Mutating a nanobody against a VapC family ribonuclease

The target was a VapC toxin family PIN domain ribonuclease from unclassified Acidobacteriota, possibly one domain of the full protein: MTTAVDSMVLIDLFQQETRWAPRAATAIDHAIRSGRLVACDVVWAEVAGRFGSDDVFAAAMAELSVEFDGIAEAAATRAGRLWRSFRQSGGVRRDRIVPDFLVGAHAVERADALLTRDRGFYRRYFKGLQIIEP

The starting nanobody, numbered sequentially rather than by an antibody scheme, was: QVQLQESGGGLVQAGDSLRLSCTTSGSTFVILNLGWFRQAPGEEREFGASITLLGRTNYADSVKGRFTISRDNAKNTVYLQMNSLKAEDTAVYYCAASNYRGPRDASDYQYWGQGTQVTVSS

A model of the two together, with the target as the first chain:
Amino acid sequence: MTTAVDSMVLIDLFQQETRWAPRAATAIDHAIRSGRLVACDVVWAEVAGRFGSDDVFAAAMAELSVEFDGIAEAAATRAGRLWRSFRQSGGVRRDRIVPDFLVGAHAVERADALLTRDRGFYRRYFKGLQIIEP
Amino acid sequence: QVQLQESGGGLVQAGDSLRLSCTTSGSTFVILNLGWFRQAPGEEREFGASITLLGRTNYADSVKGRFTISRDNAKNTVYLQMNSLKAEDTAVYYCAASNYRGPRDASDYQYWGQGTQVTVSS
Repeated sequence: MTTAVDSMVLIDLFQQETRWAPRAATAIDHAIRSGRLVACDVVWAEVAGRFGSDDVFAAAMAELSVEFDGIAEAAATRAGRLWRSFRQSGGVRRDRIVPDFLVGAHAVERADALLTRDRGFYRRYFKGLQIIEP
Repeated sequence: QVQLQESGGGLVQAGDSLRLSCTTSGSTFVILNLGWFRQAPGEEREFGASITLLGRTNYADSVKGRFTISRDNAKNTVYLQMNSLKAEDTAVYYCAASNYRGPRDASDYQYWGQGTQVTVSS
């Protein structure tokens, strides 16, 4: 099984956020035991940007067995389609709406499930994507 | 910068139990490993136990089965439960934190507490 993970789940774990870190740890450990845990370009960049050193970032990702898995043309096109539909429906703009479409589209194209706390967004725009909440 | 503060040390009898606490504070984005090391007089600092970011634990052979490391994220505290204490467990116990791999090597830990004395009398 291949599980994609979003940035917030990783960030909660790394900063040891009181409420979510234990749940993120359990969900990530289960994903690793069930197969591959992957993060796309958007997630990779957002998490890396929280570290003060590339070496510390690399060690942290290795500790969690998170593999980089790049966004391919199919996923990028899907994200664009969803963005177009969102604009046409008069959807309320979020600062991160295009990055979130890319994360969801990557998960649909490249994974069996997405590990995220934001099930409402992903269920709305990615029908049929399995959502794992931590 | 992470600050670590140990507590719970003291004088106990062989066979007794003792729980050490280590409260973490300060700002760093990540701590990969939290650990307990110990140092008897005239000896090198020795690995005791560690807990990783995912909650996986490691123990030195000398303490395996008797010591348990655990974490309470709500209190920013890591614990060392020490059961069936022996005279050879007498040492200063140090809490340590690392943002590297290598949970058993003291040189991989960047942040250290001041230590708490545990004395086990026979």

All structures and effects on binding described here were computed predictions, not measurements.

1. The first variant combined F29E/L54W. In the starting nanobody, F29 of CDR1 lay against the target's F14, Q15, R50 and F51, while L54 of CDR2 rested on its helical residues A25, I28 and L64. Per the model, the pair probably lowered affinity sharply, and the starting design remained the parent. No reliable pose emerged. A carboxylate would be a poor substitute for a ring beside two phenylalanines, and tryptophan may have been too large for the leucine's site, but either could have been responsible.

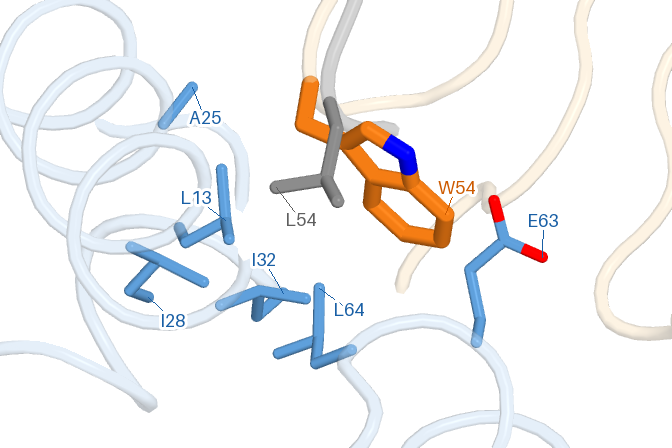
L54W superimposed on the parent's pose near target L13, A25, I28, I32, E63 and L64, with the old side chain in gray, the new one in orange and target residues in blue. Each close-up shows one of several predicted models, with close polar atoms joined by dashes; some don't hold up in repeat predictions, and the text doesn't count them.

2. F29W/L54W changed the same two nanobody residues, this time keeping an aromatic ring where F29 had met the target's F14 and F51. The variant was predicted to be strongly affinity-lowering and was dropped. Again the nanobody could not be placed with confidence. L54W, common to both variants, was the obvious suspect, although the larger ring at position 29 may also have fitted badly.

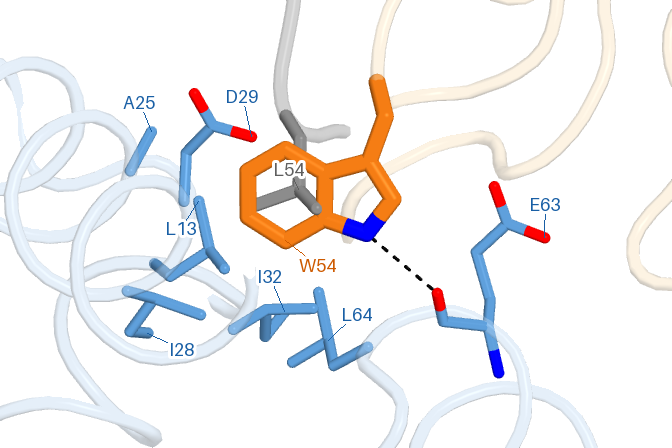
L54W with target L13, A25, I28, D29, I32, E63 and L64.

3. L32N/R56Q altered CDR1 and CDR2 together. The nanobody's L32 had touched target A59 and A60, and its R56 had formed a salt bridge with target D29 while sitting near the like charge of target R33. The variant was expected to bind far less strongly, so the parent stayed. With no dependable pose, the explanation rested on chemistry: asparagine would put a polar amide against two methyl groups, and glutamine would give up the salt bridge. Any relief of repulsion from R33 apparently did not compensate.

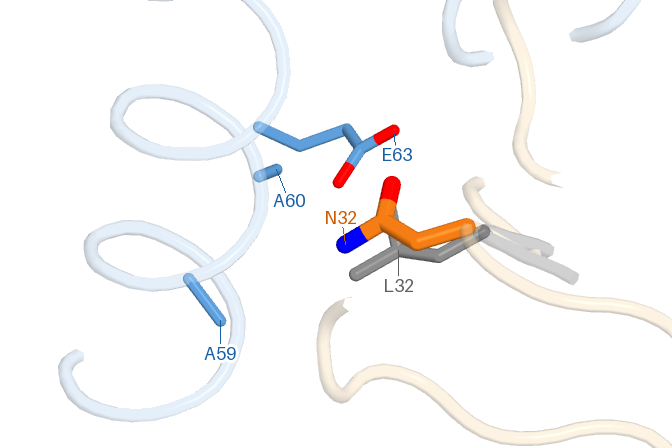
L32N with target A59, A60 and E63.

4. V30G removed a CDR1 side chain that had packed against target F14 and F51. According to the model, it probably boosted affinity, and it became the parent. G30 made a backbone-to-backbone hydrogen bond with target F14. Elsewhere, the nanobody's T28 gained a backbone hydrogen bond to target Q16, and its R101 gained packing and a salt bridge with target E63. Replacing the branched valine with a flexible glycine may have let the loop settle closer, which could have been worth more than the lost hydrophobic contact.

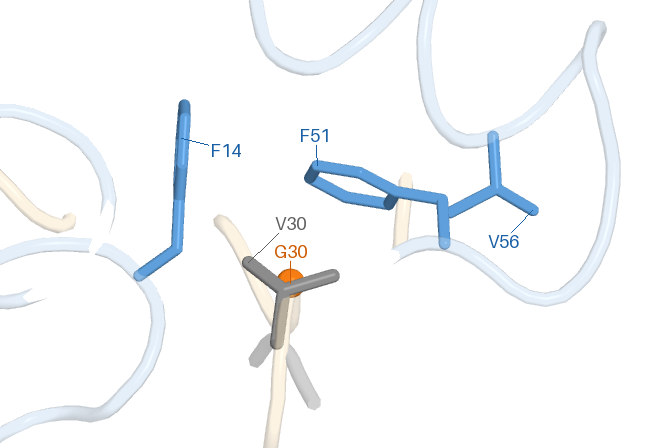
V30G with target F14, F51 and V56.

5. L53I swapped one isomer for another in CDR2, where the leucine had contacted target L13, F14 and Q16. It was predicted to be affinity-enhancing and was carried forward with V30G. I53 kept L13 and F14 but no longer packed on Q16, and the nanobody's Y100 in CDR3 picked up target A59. Since the two side chains were equal in size and similarly hydrophobic, the gain probably came from shape, with isoleucine seating the nanobody a little differently.

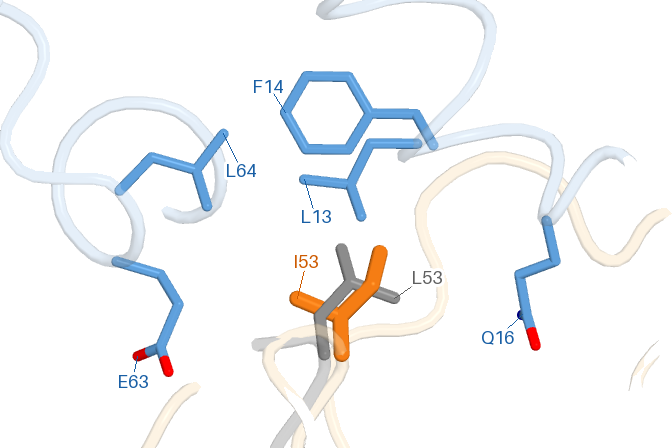
L53I with target L13, F14, Q16, E63 and L64.

6. T28L replaced a CDR1 threonine that, in this parent, only grazed target F14 and Q16. The variant was expected to bind about as strongly and was not kept. L28 packed on Q16 and made a backbone hydrogen bond to it, and the nanobody's I31 and I53 also gained contacts with that residue. Extra contact with this polar loop of the target seemed to be worth little.

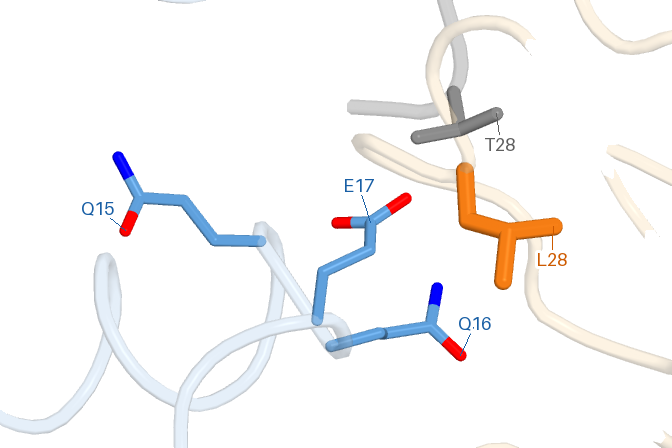
T28L with target Q15, Q16 and E17.

7. N99V/R101N changed two CDR3 residues. N99 had rested on target V56, whereas R101 by now made only marginal contact with target E63. The model indicated a large loss of affinity, and the parent was retained. It offered no trustworthy pose. Branched valine may have disturbed the loop's conformation, or the arginine's charge may have mattered more than its slight contact suggested. The pair could not distinguish these possibilities.

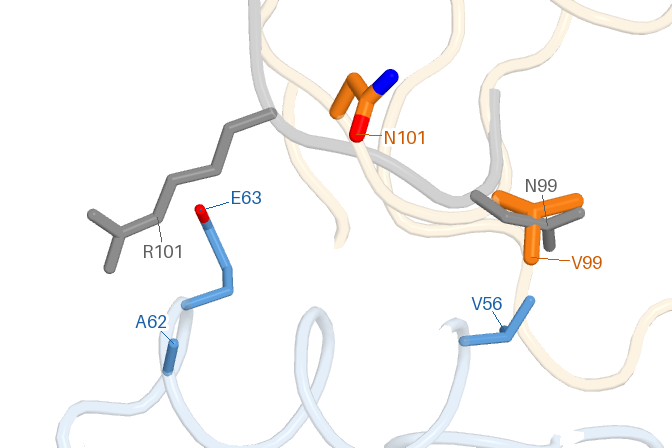
N99V/R101N superimposed on the parent's pose near target V56, A62 and E63.

8. N99Y alone put an aromatic ring in place of the CDR3 asparagine that touched target V56. The variant was classed as strongly affinity-lowering in the prediction and was set aside. The complex was too uncertain to assign contacts. A ring could in principle pack well on valine, so the parent's contacts did not explain the loss; it showed only that this particular background did not accommodate the tyrosine.

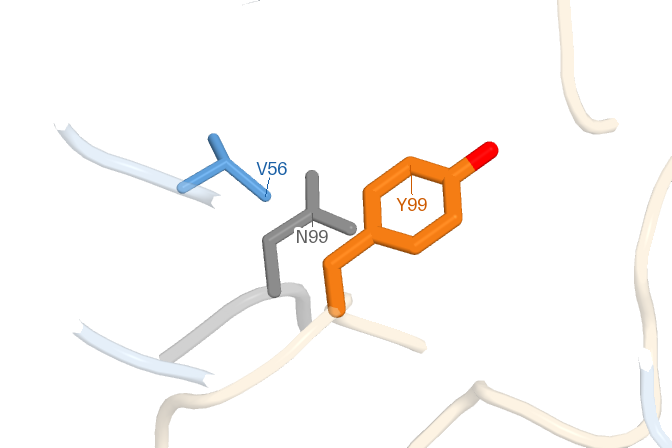
N99Y superimposed on the parent's pose near target V56.

9. L32F/R56K kept the chemical class of both nanobody residues. L32 now lay against target A60 and E63, and R56 still paired with target D29, close to R33. The variant was predicted to bind much more weakly and was discarded. No convincing pose was found. Phenylalanine may have been too bulky against the helix, or lysine may have lacked the reach and paired hydrogen bonds of arginine. Preserving hydrophobicity and charge was evidently not enough.

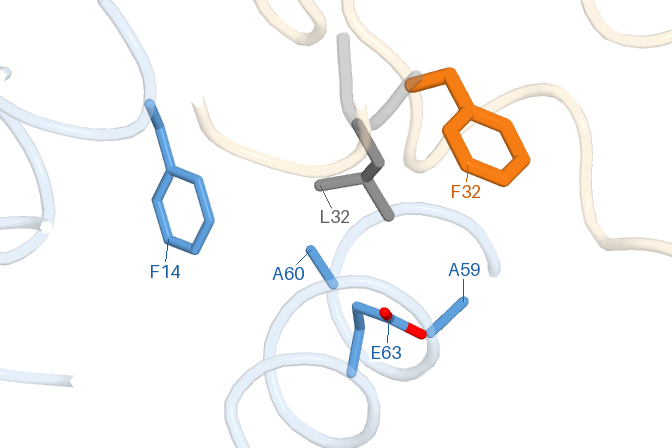
L32F with target F14, A59, A60 and E63.

10. G30R/I53L placed a long, charged side chain on the nanobody glycine that hydrogen-bonded to target F14, and restored leucine where I53 packed on target L13 and F14. Per the model, affinity probably fell steeply, and the parent stood. The pose was again unresolved. Because L53 had been compatible with a good complex in variant 4, which differed from this one only at position 30, G30R was the likely main cause. Arginine would have brought bulk and charge next to the target's F14 and F51.

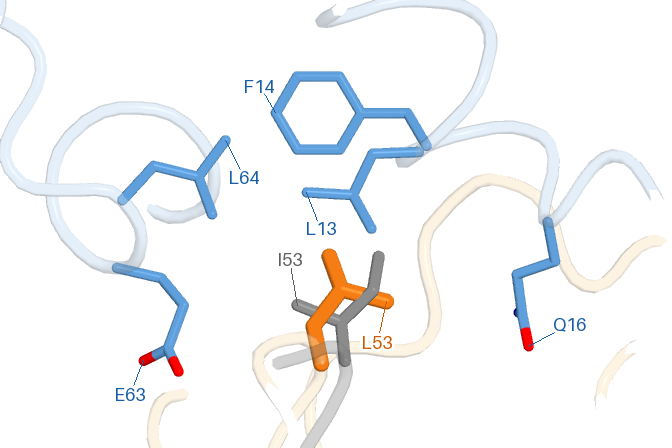
I53L with target L13, F14, Q16, E63 and L64.

11. L54I/N99T introduced beta-branched residues into CDR2 and CDR3. L54 had spanned target A25, I28 and L64, and N99 had touched target V56. The prediction marked the variant as strongly affinity-lowering, and it was not adopted. I54 reached only A25, T99 merely brushed V56 and A59, and the nanobody's Y100 lost its packing on A59. Both sites loosened, so neither mutation could take the blame alone, but the lost contacts suggested that leucine's branch, farther from the backbone, was what reached I28 and L64.

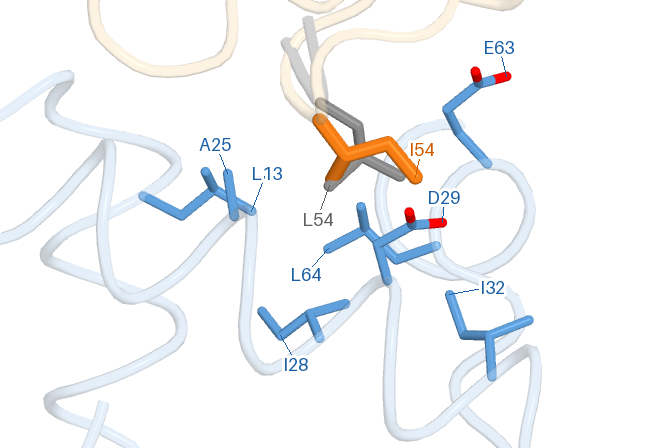
L54I with target L13, A25, I28, D29, I32, E63 and L64.

12. I53V removed one carbon from the CDR2 residue lying against target L13 and F14. The variant was expected to bind less strongly, so isoleucine stayed. V53 made only glancing contact with target L13, A25 and L64. Taken with variant 5, this suggested that beta-branching alone was insufficient and that the site also needed isoleucine's length.

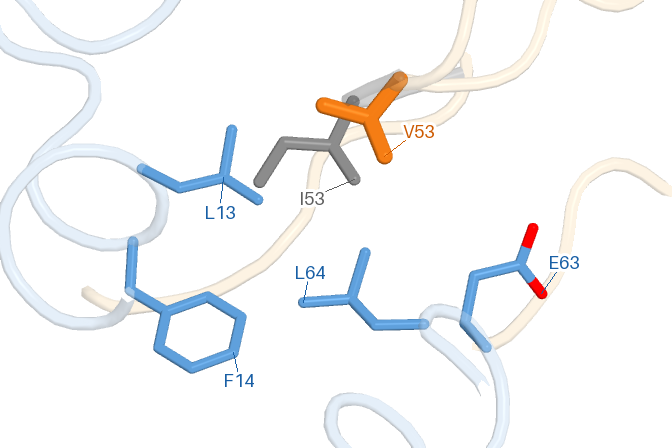
I53V with target L13, F14, E63 and L64.

13. N33H/G55N changed one residue in CDR1 and one in CDR2, neither of which had been in steady contact with the target. According to the model, the pair probably raised affinity, and it became the new parent. H33 formed a hydrogen bond with target E63, while N55 lightly touched target A25. A histidine donating to a carboxylate was a plausible source of the gain, but neither mutation was tested alone, and N55 could have helped by shaping its loop.

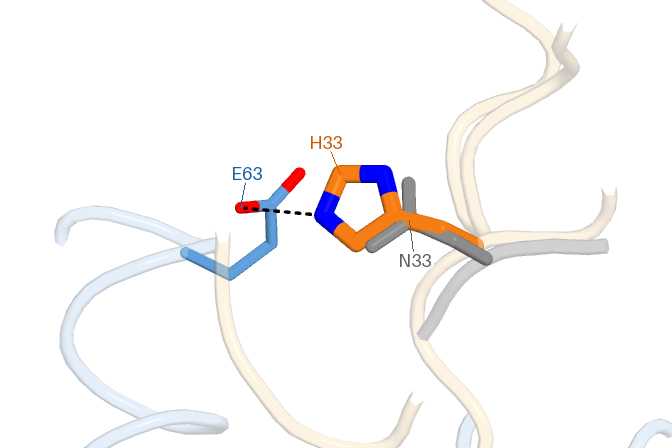
N33H with target E63.

14. T28L was tried on this parent too, where the nanobody's T28 only skimmed target F14. It was predicted to be affinity-preserving, and threonine was retained. L28 again packed on target Q16 and made a backbone hydrogen bond to it, but the framework residue N73 lost its own packing there. One contact may simply have replaced another.

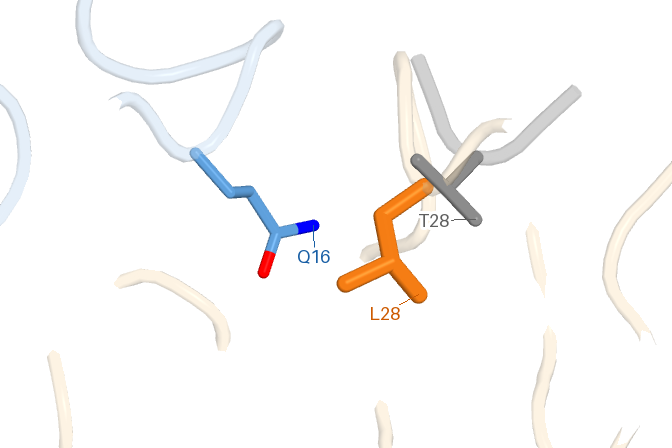
T28L with target Q16.

15. Y100F removed the hydroxyl from a CDR3 tyrosine that rested on target V56 and A59. The variant was expected to bind about as well as the parent, which was kept. F100 preserved both contacts and added target D55. The ring therefore seemed to do the packing, with little contribution from the hydroxyl.

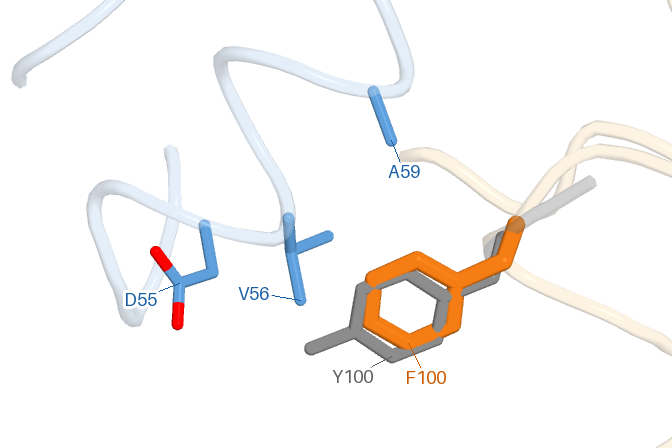
Y100F with target D55, V56 and A59.

16. N99Y/D105R paired an aromatic substitution with a charge reversal in CDR3. N99 had touched target V56, and D105 had made no lasting contact. Per the model, the pair probably increased affinity, and both mutations were carried forward. Y99 packed on V56, while R105 also had no steady partner on the target. The contacts did not explain the contrast with variant 8. D105R, the intervening N33H/G55N, or both may have changed the loop's surroundings enough to accommodate the ring, so the gain could not be credited to tyrosine alone.

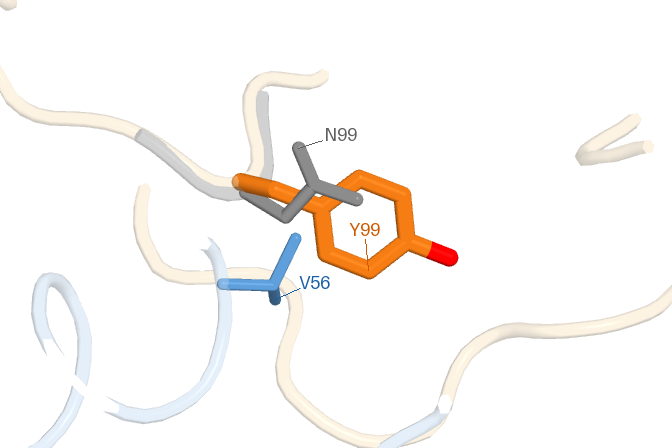
N99Y with target V56.

17. F29D/G30Y took the aromatic ring off CDR1 position 29 and put one on position 30. F29 had contacted target F14, Q15, R50 and F51, and G30 had hydrogen-bonded to the backbone of F14. The variant was predicted to be strongly affinity-lowering and was rejected. The nanobody's D29 touched only Q15. Y30 kept the backbone bond, packed on F14, Q15 and F51, and hydrogen-bonded to Q15 and the backbone of R50. However, the nanobody's N73 and Y99 lost their packing on target Q16 and V56. The new ring apparently could not replace F29, or itself shifted the nanobody at a cost elsewhere.

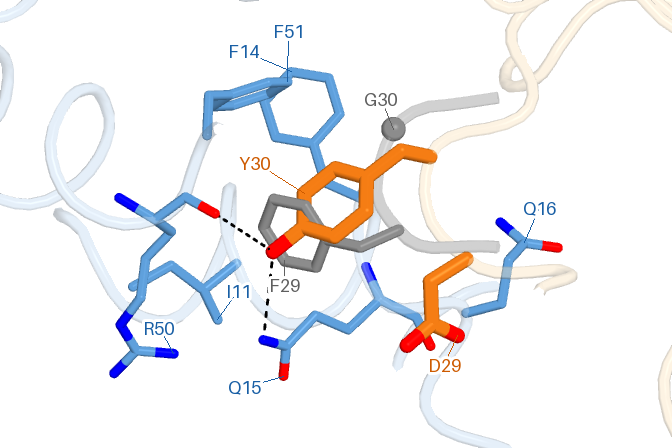
F29D/G30Y with target I11, F14, Q15, Q16, R50 and F51.

The best design was variant 16, carrying V30G/N33H/L53I/G55N/N99Y/D105R. It had a confidently modelled interface and was predicted to bind far better than the starting nanobody. Its sequence was: QVQLQESGGGLVQAGDSLRLSCTTSGSTFGILHLGWFRQAPGEEREFGASITILNRTNYADSVKGRFTISRDNAKNTVYLQMNSLKAEDTAVYYCAASYYRGPRRASDYQYWGQGTQVTVSS

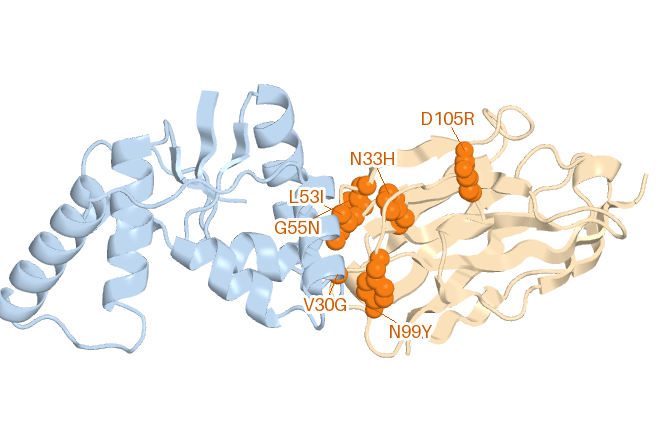
The final complex, with the target in pale blue, the nanobody in pale orange and the side chains that differ from the start as orange spheres.

The predictions favored a binder that covered the target's hydrophobic patches with closely fitted side chains. In CDR1, that meant phenylalanine at 29 against target F14, Q15, R50 and F51, glycine at 30 bonding to the F14 backbone, and leucine at 32 on target A59, A60 and E63. In CDR2, it meant isoleucine at 53, in preference to leucine or valine, on target L13 and F14, leucine at 54 on target A25, I28 and L64, and arginine at 56 paired with target D29. The support for nanobody positions 29, 32, 54 and 56 came only from double mutants.

In CDR3, an aromatic ring at 100, with or without a hydroxyl, suited target V56 and A59. Tyrosine at 99 was favored only in the company of H33, N55 and R105, although none of those three held a steady contact in the final model. Target Q16 was served by hydrogen bonds from the nanobody's T28 and framework R71 and N73, and a leucine at 28 added no predicted benefit. The predictions argued against variants with charge at nanobody positions 29 or 30, larger rings at 29, 32 or 54, a shorter side chain at 53, or the loss of arginine at 56.